# Mutating a nanobody against molybdopterin converting factor

The target is molybdopterin converting factor from Sphingomonadales.

Target sequence: MPRRTWHPSEVELNQSLNVELCGKLADSYGGSVTLDISPSGLPVRELFEAVSSAYPLLAPILAGGRIRACVNETIVPDDAIIRQGDTAALFPPVSGG

Starting nanobody, numbered sequentially along the chain: QVQLQESGGGLVQAGGSLRLSCAASGYISSSATFAWYRQAPGKEREFVAAIGGRDRTVYADSVKGRFTISRDNAKNTVYLQMNSLKPEDTAVYYCAASVTRRGRVTLYWGQGTQVTVSS

Predicted complex (target, then binder):
């Protein structure tokens, strides 16, 4: 069994978070996707794994550790909580490397 | 509701091949993403491969060139062809489906099939 999260049948009033996918990240699912998040929110440090699980075509690029995130157009600490109504955005790595 | 059933696992010698199948039942959009994951004892689950709309595919670096994901829409079945198998490929392989309904994503998982690659 997968280790991280399990529970598709356990329904509570989850919140929907909109996540923008910038640049090449938009190729597979378009420029905007949604995540179900708990009413208590989602810590920023967990955003990449949550997106990877929900949108598996993004898993390899997100696993590289090079994708950047911002919330409400602002860099926030990794322990900040993302809630419904926030705008999260994922940016591809800087080319040239 | 979606139900997934894997088959095709077994014991194989290193260098050999196996083909895993994942039969899906229930309603599935043609745009759903199917994925294979694997988990060896004592290790974390590892992404292997995914196939999405228009048969777009992605692979983990550790399996590129050796594994091929494909699907047969008429049979509602996803395959993982595994060639040039190594002992490091030994794991339980899980099929997963990422299905979007009314703007929400649900993940469905199969029960897993054991693949054992002997030296």

All structures and binding outcomes here are computational predictions, and none comes from an experiment.

## 1. R56V

The binder bearing R56V is predicted to hold the target less well than the starting design. Arg56, in the binder's CDR2 loop, hydrogen-bonds to the backbone of target Asp27 and rests against target Ser28. With valine there, the complex has no reliable predicted arrangement. Valine is short and its side chain cannot donate a hydrogen bond, so it probably cannot stand in for arginine's long reach to the target backbone. Arg56 stays.

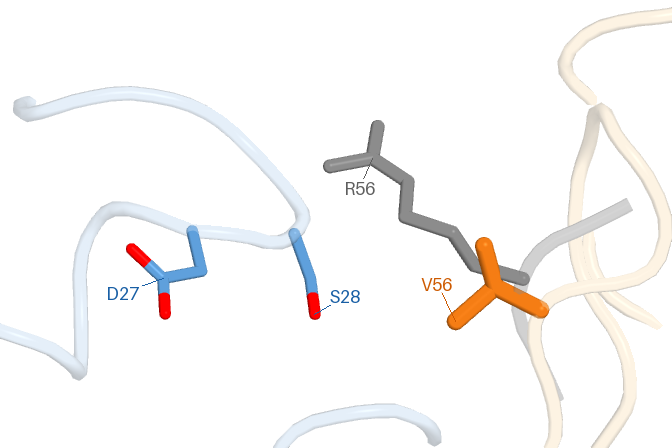
R56V beside target Asp27 and Ser28, with the old side chain in gray, the new one in orange and target residues in blue. Dashes in these pictures mark polar contacts in a single prediction; the text goes by what most predictions agree on, which may be fewer bonds.

## 2. I51M

Should I51M be made, recognition of the target is expected to deteriorate sharply. The binder's Ile51, in CDR2, only grazes target Leu57, yet the methionine candidate cannot be placed on the target with confidence. So slight a contact does not explain the loss. One possibility is that the branched isoleucine supports the shape of CDR2 in a way that flexible methionine cannot. The mutation is dropped.

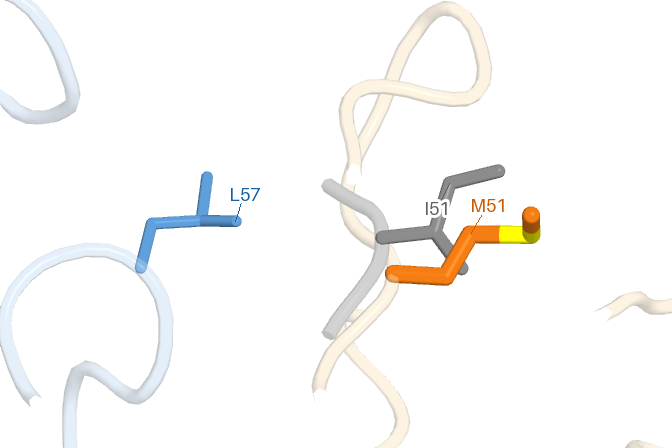
I51M shown with target Leu57.

## 3. S98G

Predicted binding after S98G is far worse than that of the starting design. Ser98, in the binder's CDR3, hydrogen-bonds to the backbone of target Ala54 and lies against target Pro56. No dependable binding geometry emerges with glycine. Removing the side chain takes away the hydroxyl and makes the backbone more flexible, and either effect could unsettle this part of the interface. Ser98 is retained.

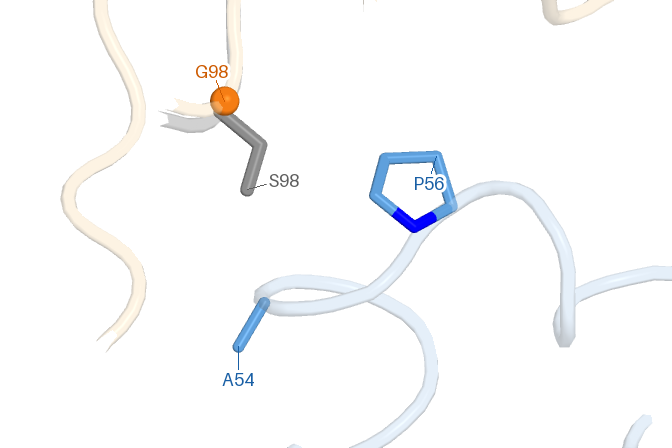
S98G laid onto the earlier design's pose, with target Ala54 and Pro56.

## 4. L107Y

With L107Y, the binder is predicted to engage the target much less readily. Leu107 in CDR3 sits against Ser53, in a helical part of the target, whereas the tyrosine candidate finds no convincing fit. A rigid aromatic ring may need more room than this spot offers. The starting design remains the best design so far.

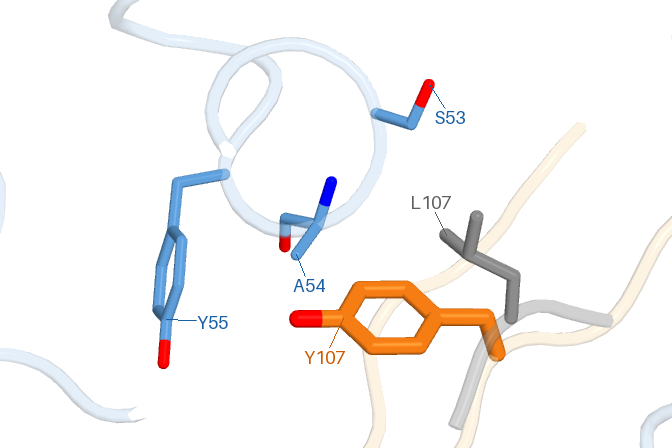
L107Y superimposed on the earlier design's pose, near target Ser53, Ala54 and Tyr55.

## 5. L107V

This candidate tries L107V, and modelled binding rises. Where the binder's leucine leans on target Ser53, valine meets the neighbouring target Ala54. It keeps the hydrophobic character while being one carbon smaller. Taken with the tyrosine result, this suggests that a compact nonpolar group sits more comfortably against the helix. L107V is carried forward in the best design so far.

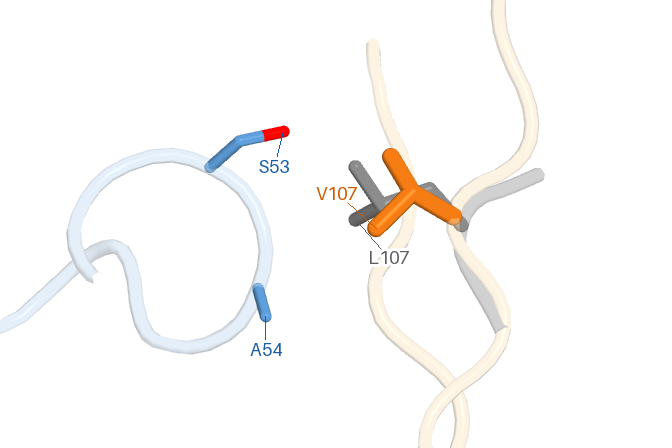
L107V beside target Ser53 and Ala54.

## 6. V58G

The binder bearing V58G is predicted to stick far less well than the best design so far. Val58 in CDR2 nestles against target Leu57 and Pro60, both nonpolar helix residues. With glycine, the binder's placement becomes uncertain. Covering nonpolar surface shields it from water and generally favors association, so the likely cost is that glycine has no side chain to cover this patch. Val58 stays.

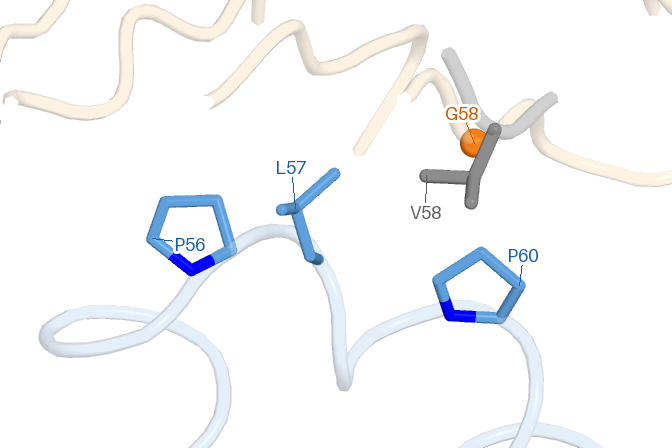
V58G with target Pro56, Leu57 and Pro60.

## 7. S98W

If S98W is made, predicted recognition deteriorates greatly. In the best design so far, the binder's Ser98 hydrogen-bonds to the backbone of target Ser53 and Ala54 and touches target Pro56. The tryptophan candidate yields no trustworthy complex. A residue so close to the target backbone probably has no space for an indole ring. Since glycine also fares badly, the position seems to need a side chain that is both small and polar, and serine is kept.

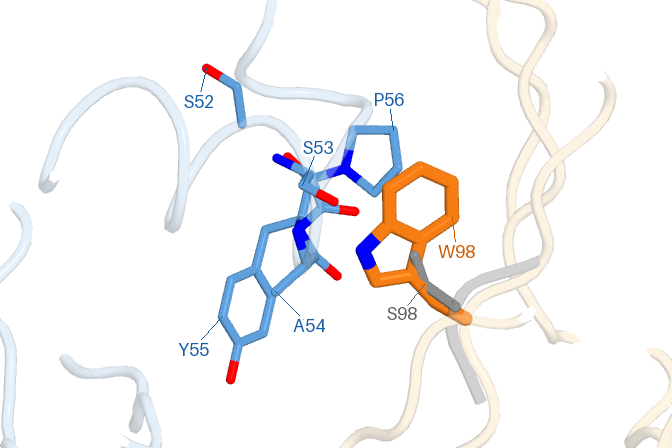
S98W laid onto the earlier design's pose, alongside target Ser52 through Pro56.

## 8. A35V

Computed binding after A35V falls far below that of the best design so far. The methyl group of Ala35, in the binder's CDR1, meets target Pro56, and with valine no bound arrangement is well supported. Valine adds only two carbons, but it branches right beside the backbone. If the fit around the proline is already snug, that could be enough to hold the surfaces apart. Ala35 remains.

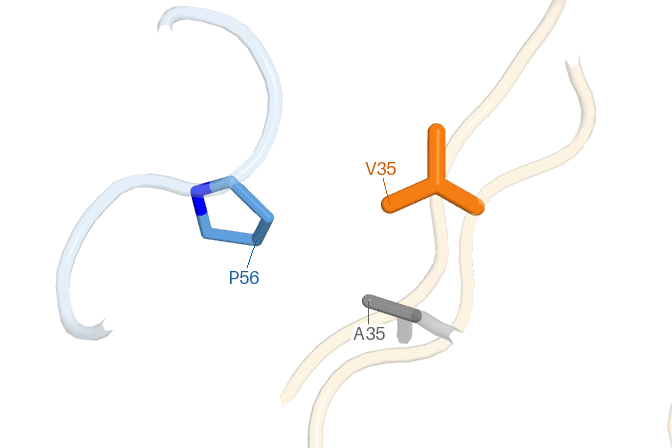
A35V next to target Pro56.

## 9. G103F

Carrying G103F, the binder is expected to bind the target less readily. Gly103 in CDR3 makes a backbone hydrogen bond to Thr34, on a strand of the target. Phenylalanine keeps that bond and adds no new contact, so the contacts do not account for the decline. Glycine may allow a loop shape that is costly for other residues. The mutation is set aside.

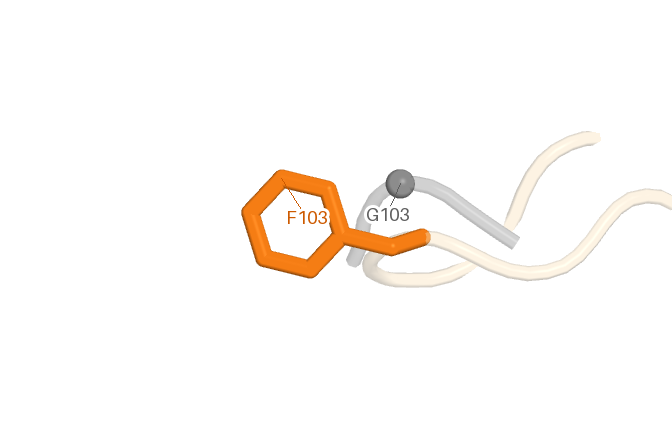
G103F, with no target residue close enough to be drawn.

## 10. V58S

When V58S is tried, modelled binding drops. Like valine, serine at this CDR2 position touches target Leu57 and Pro60, and it adds a hydrogen bond to the backbone of that leucine. Elsewhere, binder Phe47 gains contact with target Pro56, and binder Ala50 with target Leu57.

Added contacts need not mean a better interface. A hydroxyl gives up its bonds to water when it is buried, and serine probably covers the nonpolar patch less well than valine, though better than glycine. Val58 is kept.

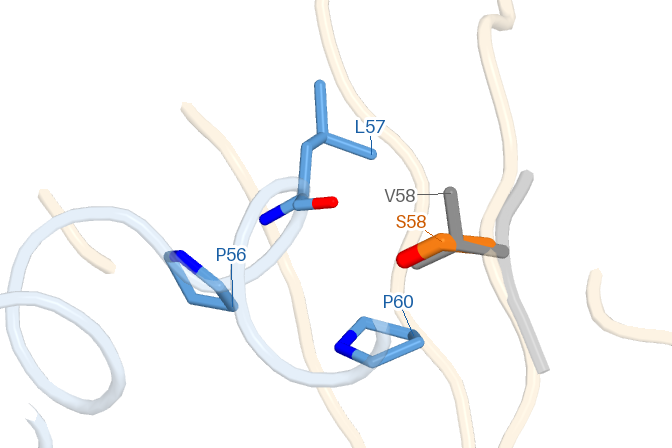
V58S beside target Pro56, Leu57 and Pro60.

## 11. A32D

The binder bearing A32D is predicted to stick better than the best design so far. Neither alanine nor aspartate at this CDR1 position keeps up any contact with the target, so direct interactions do not explain the gain. An effect on loop shape or longer-range electrostatics is possible. A32D joins L107V in the best design so far.

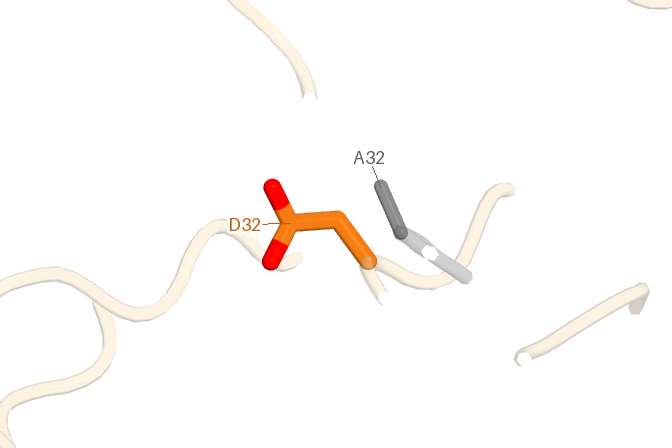
A32D, with no target residue near enough to appear.

## 12. V107K

Should V107K be introduced, recognition is predicted to suffer severely. The binder's Val107 now only brushes target Ser53 and Ala54, yet lysine in its place leaves the binding mode unresolved. Lysine is long and charged, and either property would conflict with the apparent preference for a compact nonpolar group here. Even a lightly touching position can be selective, and Val107 stays.

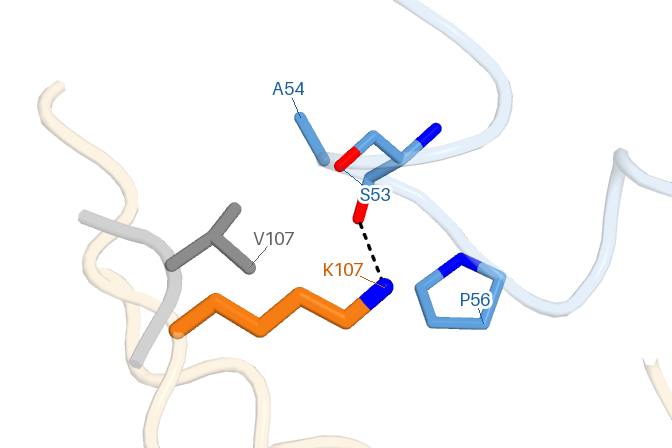
V107K with target Ser53, Ala54 and Pro56.

## 13. R104F

Predicted binding after R104F is worse than that of the best design so far. Arg104 in the binder's CDR3 forms a salt bridge with Asp36 on a target strand. Phenylalanine loses that pairing and makes only glancing contact with target Ser16. An uncharged ring apparently offers little in exchange for a positive charge facing a carboxylate. Arg104 is retained.

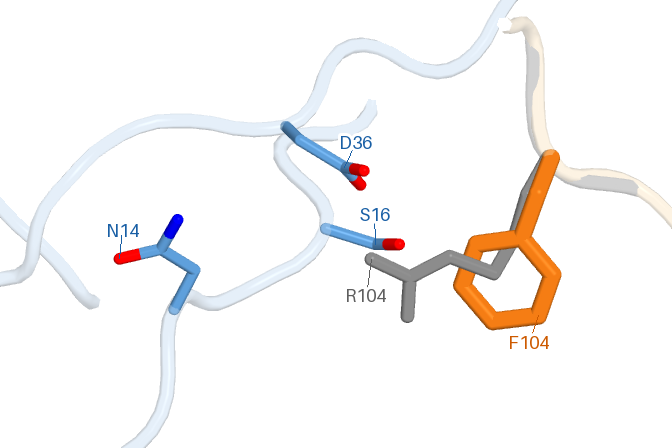
R104F among target Asn14, Ser16 and Asp36.

## 14. V58L

With V58L, the binder is modelled as binding far less readily. Its Val58 fits against target Leu57 and Pro60, while the leucine candidate has no reliable position on the target. Leucine is also hydrophobic, but it is longer and branches farther from the backbone. Together with the glycine and serine results, this suggests that the patch selects for shape as well as nonpolar character. Valine stays.

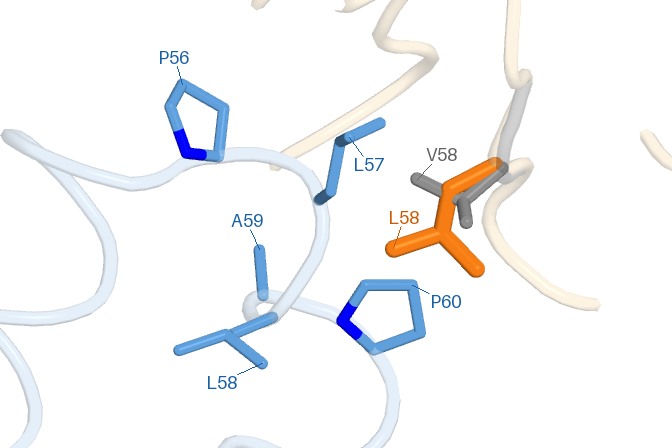
V58L laid onto the earlier design's pose, with the target's Pro56, Leu57, Leu58, Ala59 and Pro60.

## 15. T33D

This candidate tries T33D, and computed binding rises. Thr33 in the binder's CDR1 hydrogen-bonds to target Tyr29 and touches target Pro56. Aspartate preserves both interactions and also settles against the tyrosine. A carboxylate is a good acceptor for a tyrosine hydroxyl, which may underlie the gain.

The effects spread beyond the mutated residue: binder Val107 gains firmer contact with target Ser53, while binder Arg56 loses its hydrogen bond to the backbone of target Asp27. T33D is carried forward with A32D and L107V.

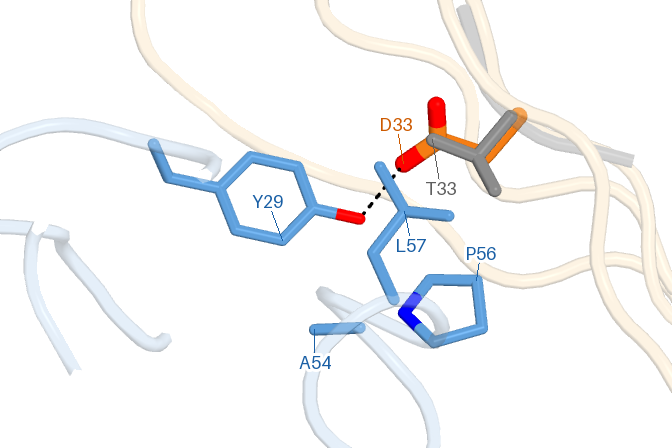
T33D with target Tyr29, Ala54, Pro56 and Leu57.

## 16. V107D

The binder bearing V107D is predicted to hold the target far less well than the best design so far. Its Val107 rests against target Ser53 and Ala54, and with aspartate the complex cannot be modelled with confidence. Aspartate is close to valine in size, so charge is the likelier problem. A carboxylate here would probably shed water without finding a compensating partner. Val107 is kept.

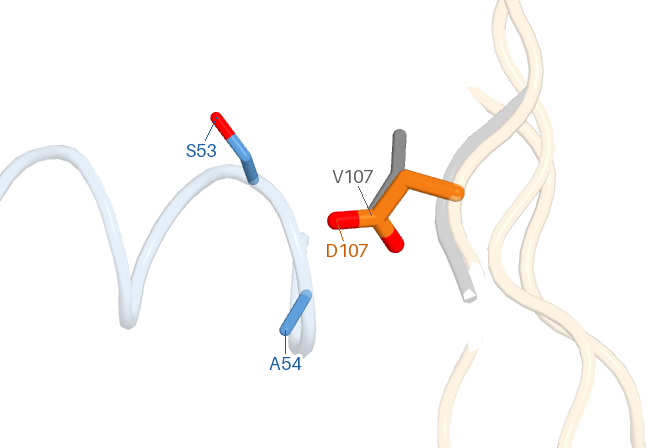
V107D superimposed on the earlier design's pose, beside target Ser53 and Ala54.

## The best design overall

The highest-ranked design is candidate 15, which carries A32D/T33D/L107V. It is predicted to bind far better than the starting design, and its interface is modelled with confidence.

Final sequence: QVQLQESGGGLVQAGGSLRLSCAASGYISSSDDFAWYRQAPGKEREFVAAIGGRDRTVYADSVKGRFTISRDNAKNTVYLQMNSLKPEDTAVYYCAASVTRRGRVTVYWGQGTQVTVSS

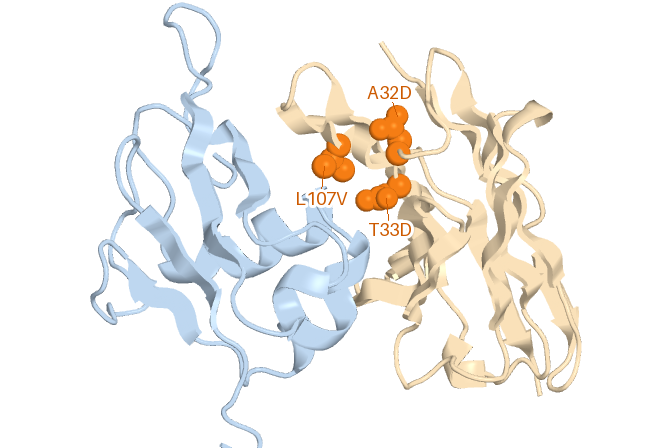
The whole final complex, with the target in pale blue, the binder in pale orange and the A32D/T33D/L107V side chains as orange spheres.

## What this target wants from a binder

The predictions favor small, closely fitted side chains against the target's largely helical stretch from Ser53 to Pro60. Binder Ala35 meets target Pro56, binder Val58 covers target Leu57 and Pro60, and binder Val107 lies against target Ser53 and Ala54, whose backbone also hydrogen-bonds to the binder's small, polar Ser98. The binder's Phe47, Ala50 and Val105 add nonpolar contact along this stretch, although no candidate tests alternatives to them.

Around that core, the predictions favor matched polar partners: binder Asp33 for target Tyr29, binder Arg104 for target Asp36, and binder Arg56 reaching the target backbone, at Ser28 in the final design. They also prefer glycine to phenylalanine at binder position 103, whose backbone bonds to target Thr34, and they favor the binder's Asp32 and Ile51 for reasons the contacts do not reveal.

The changes predicted to hurt are added bulk at binder positions 35, 58, 98 and 107, glycine at 58 or 98, serine at 58, methionine at 51, either charge at 107, and hydrophobic replacements for Arg56 and Arg104. Even a conservative swap deserves caution against this surface, where a single extra carbon can greatly weaken predicted binding.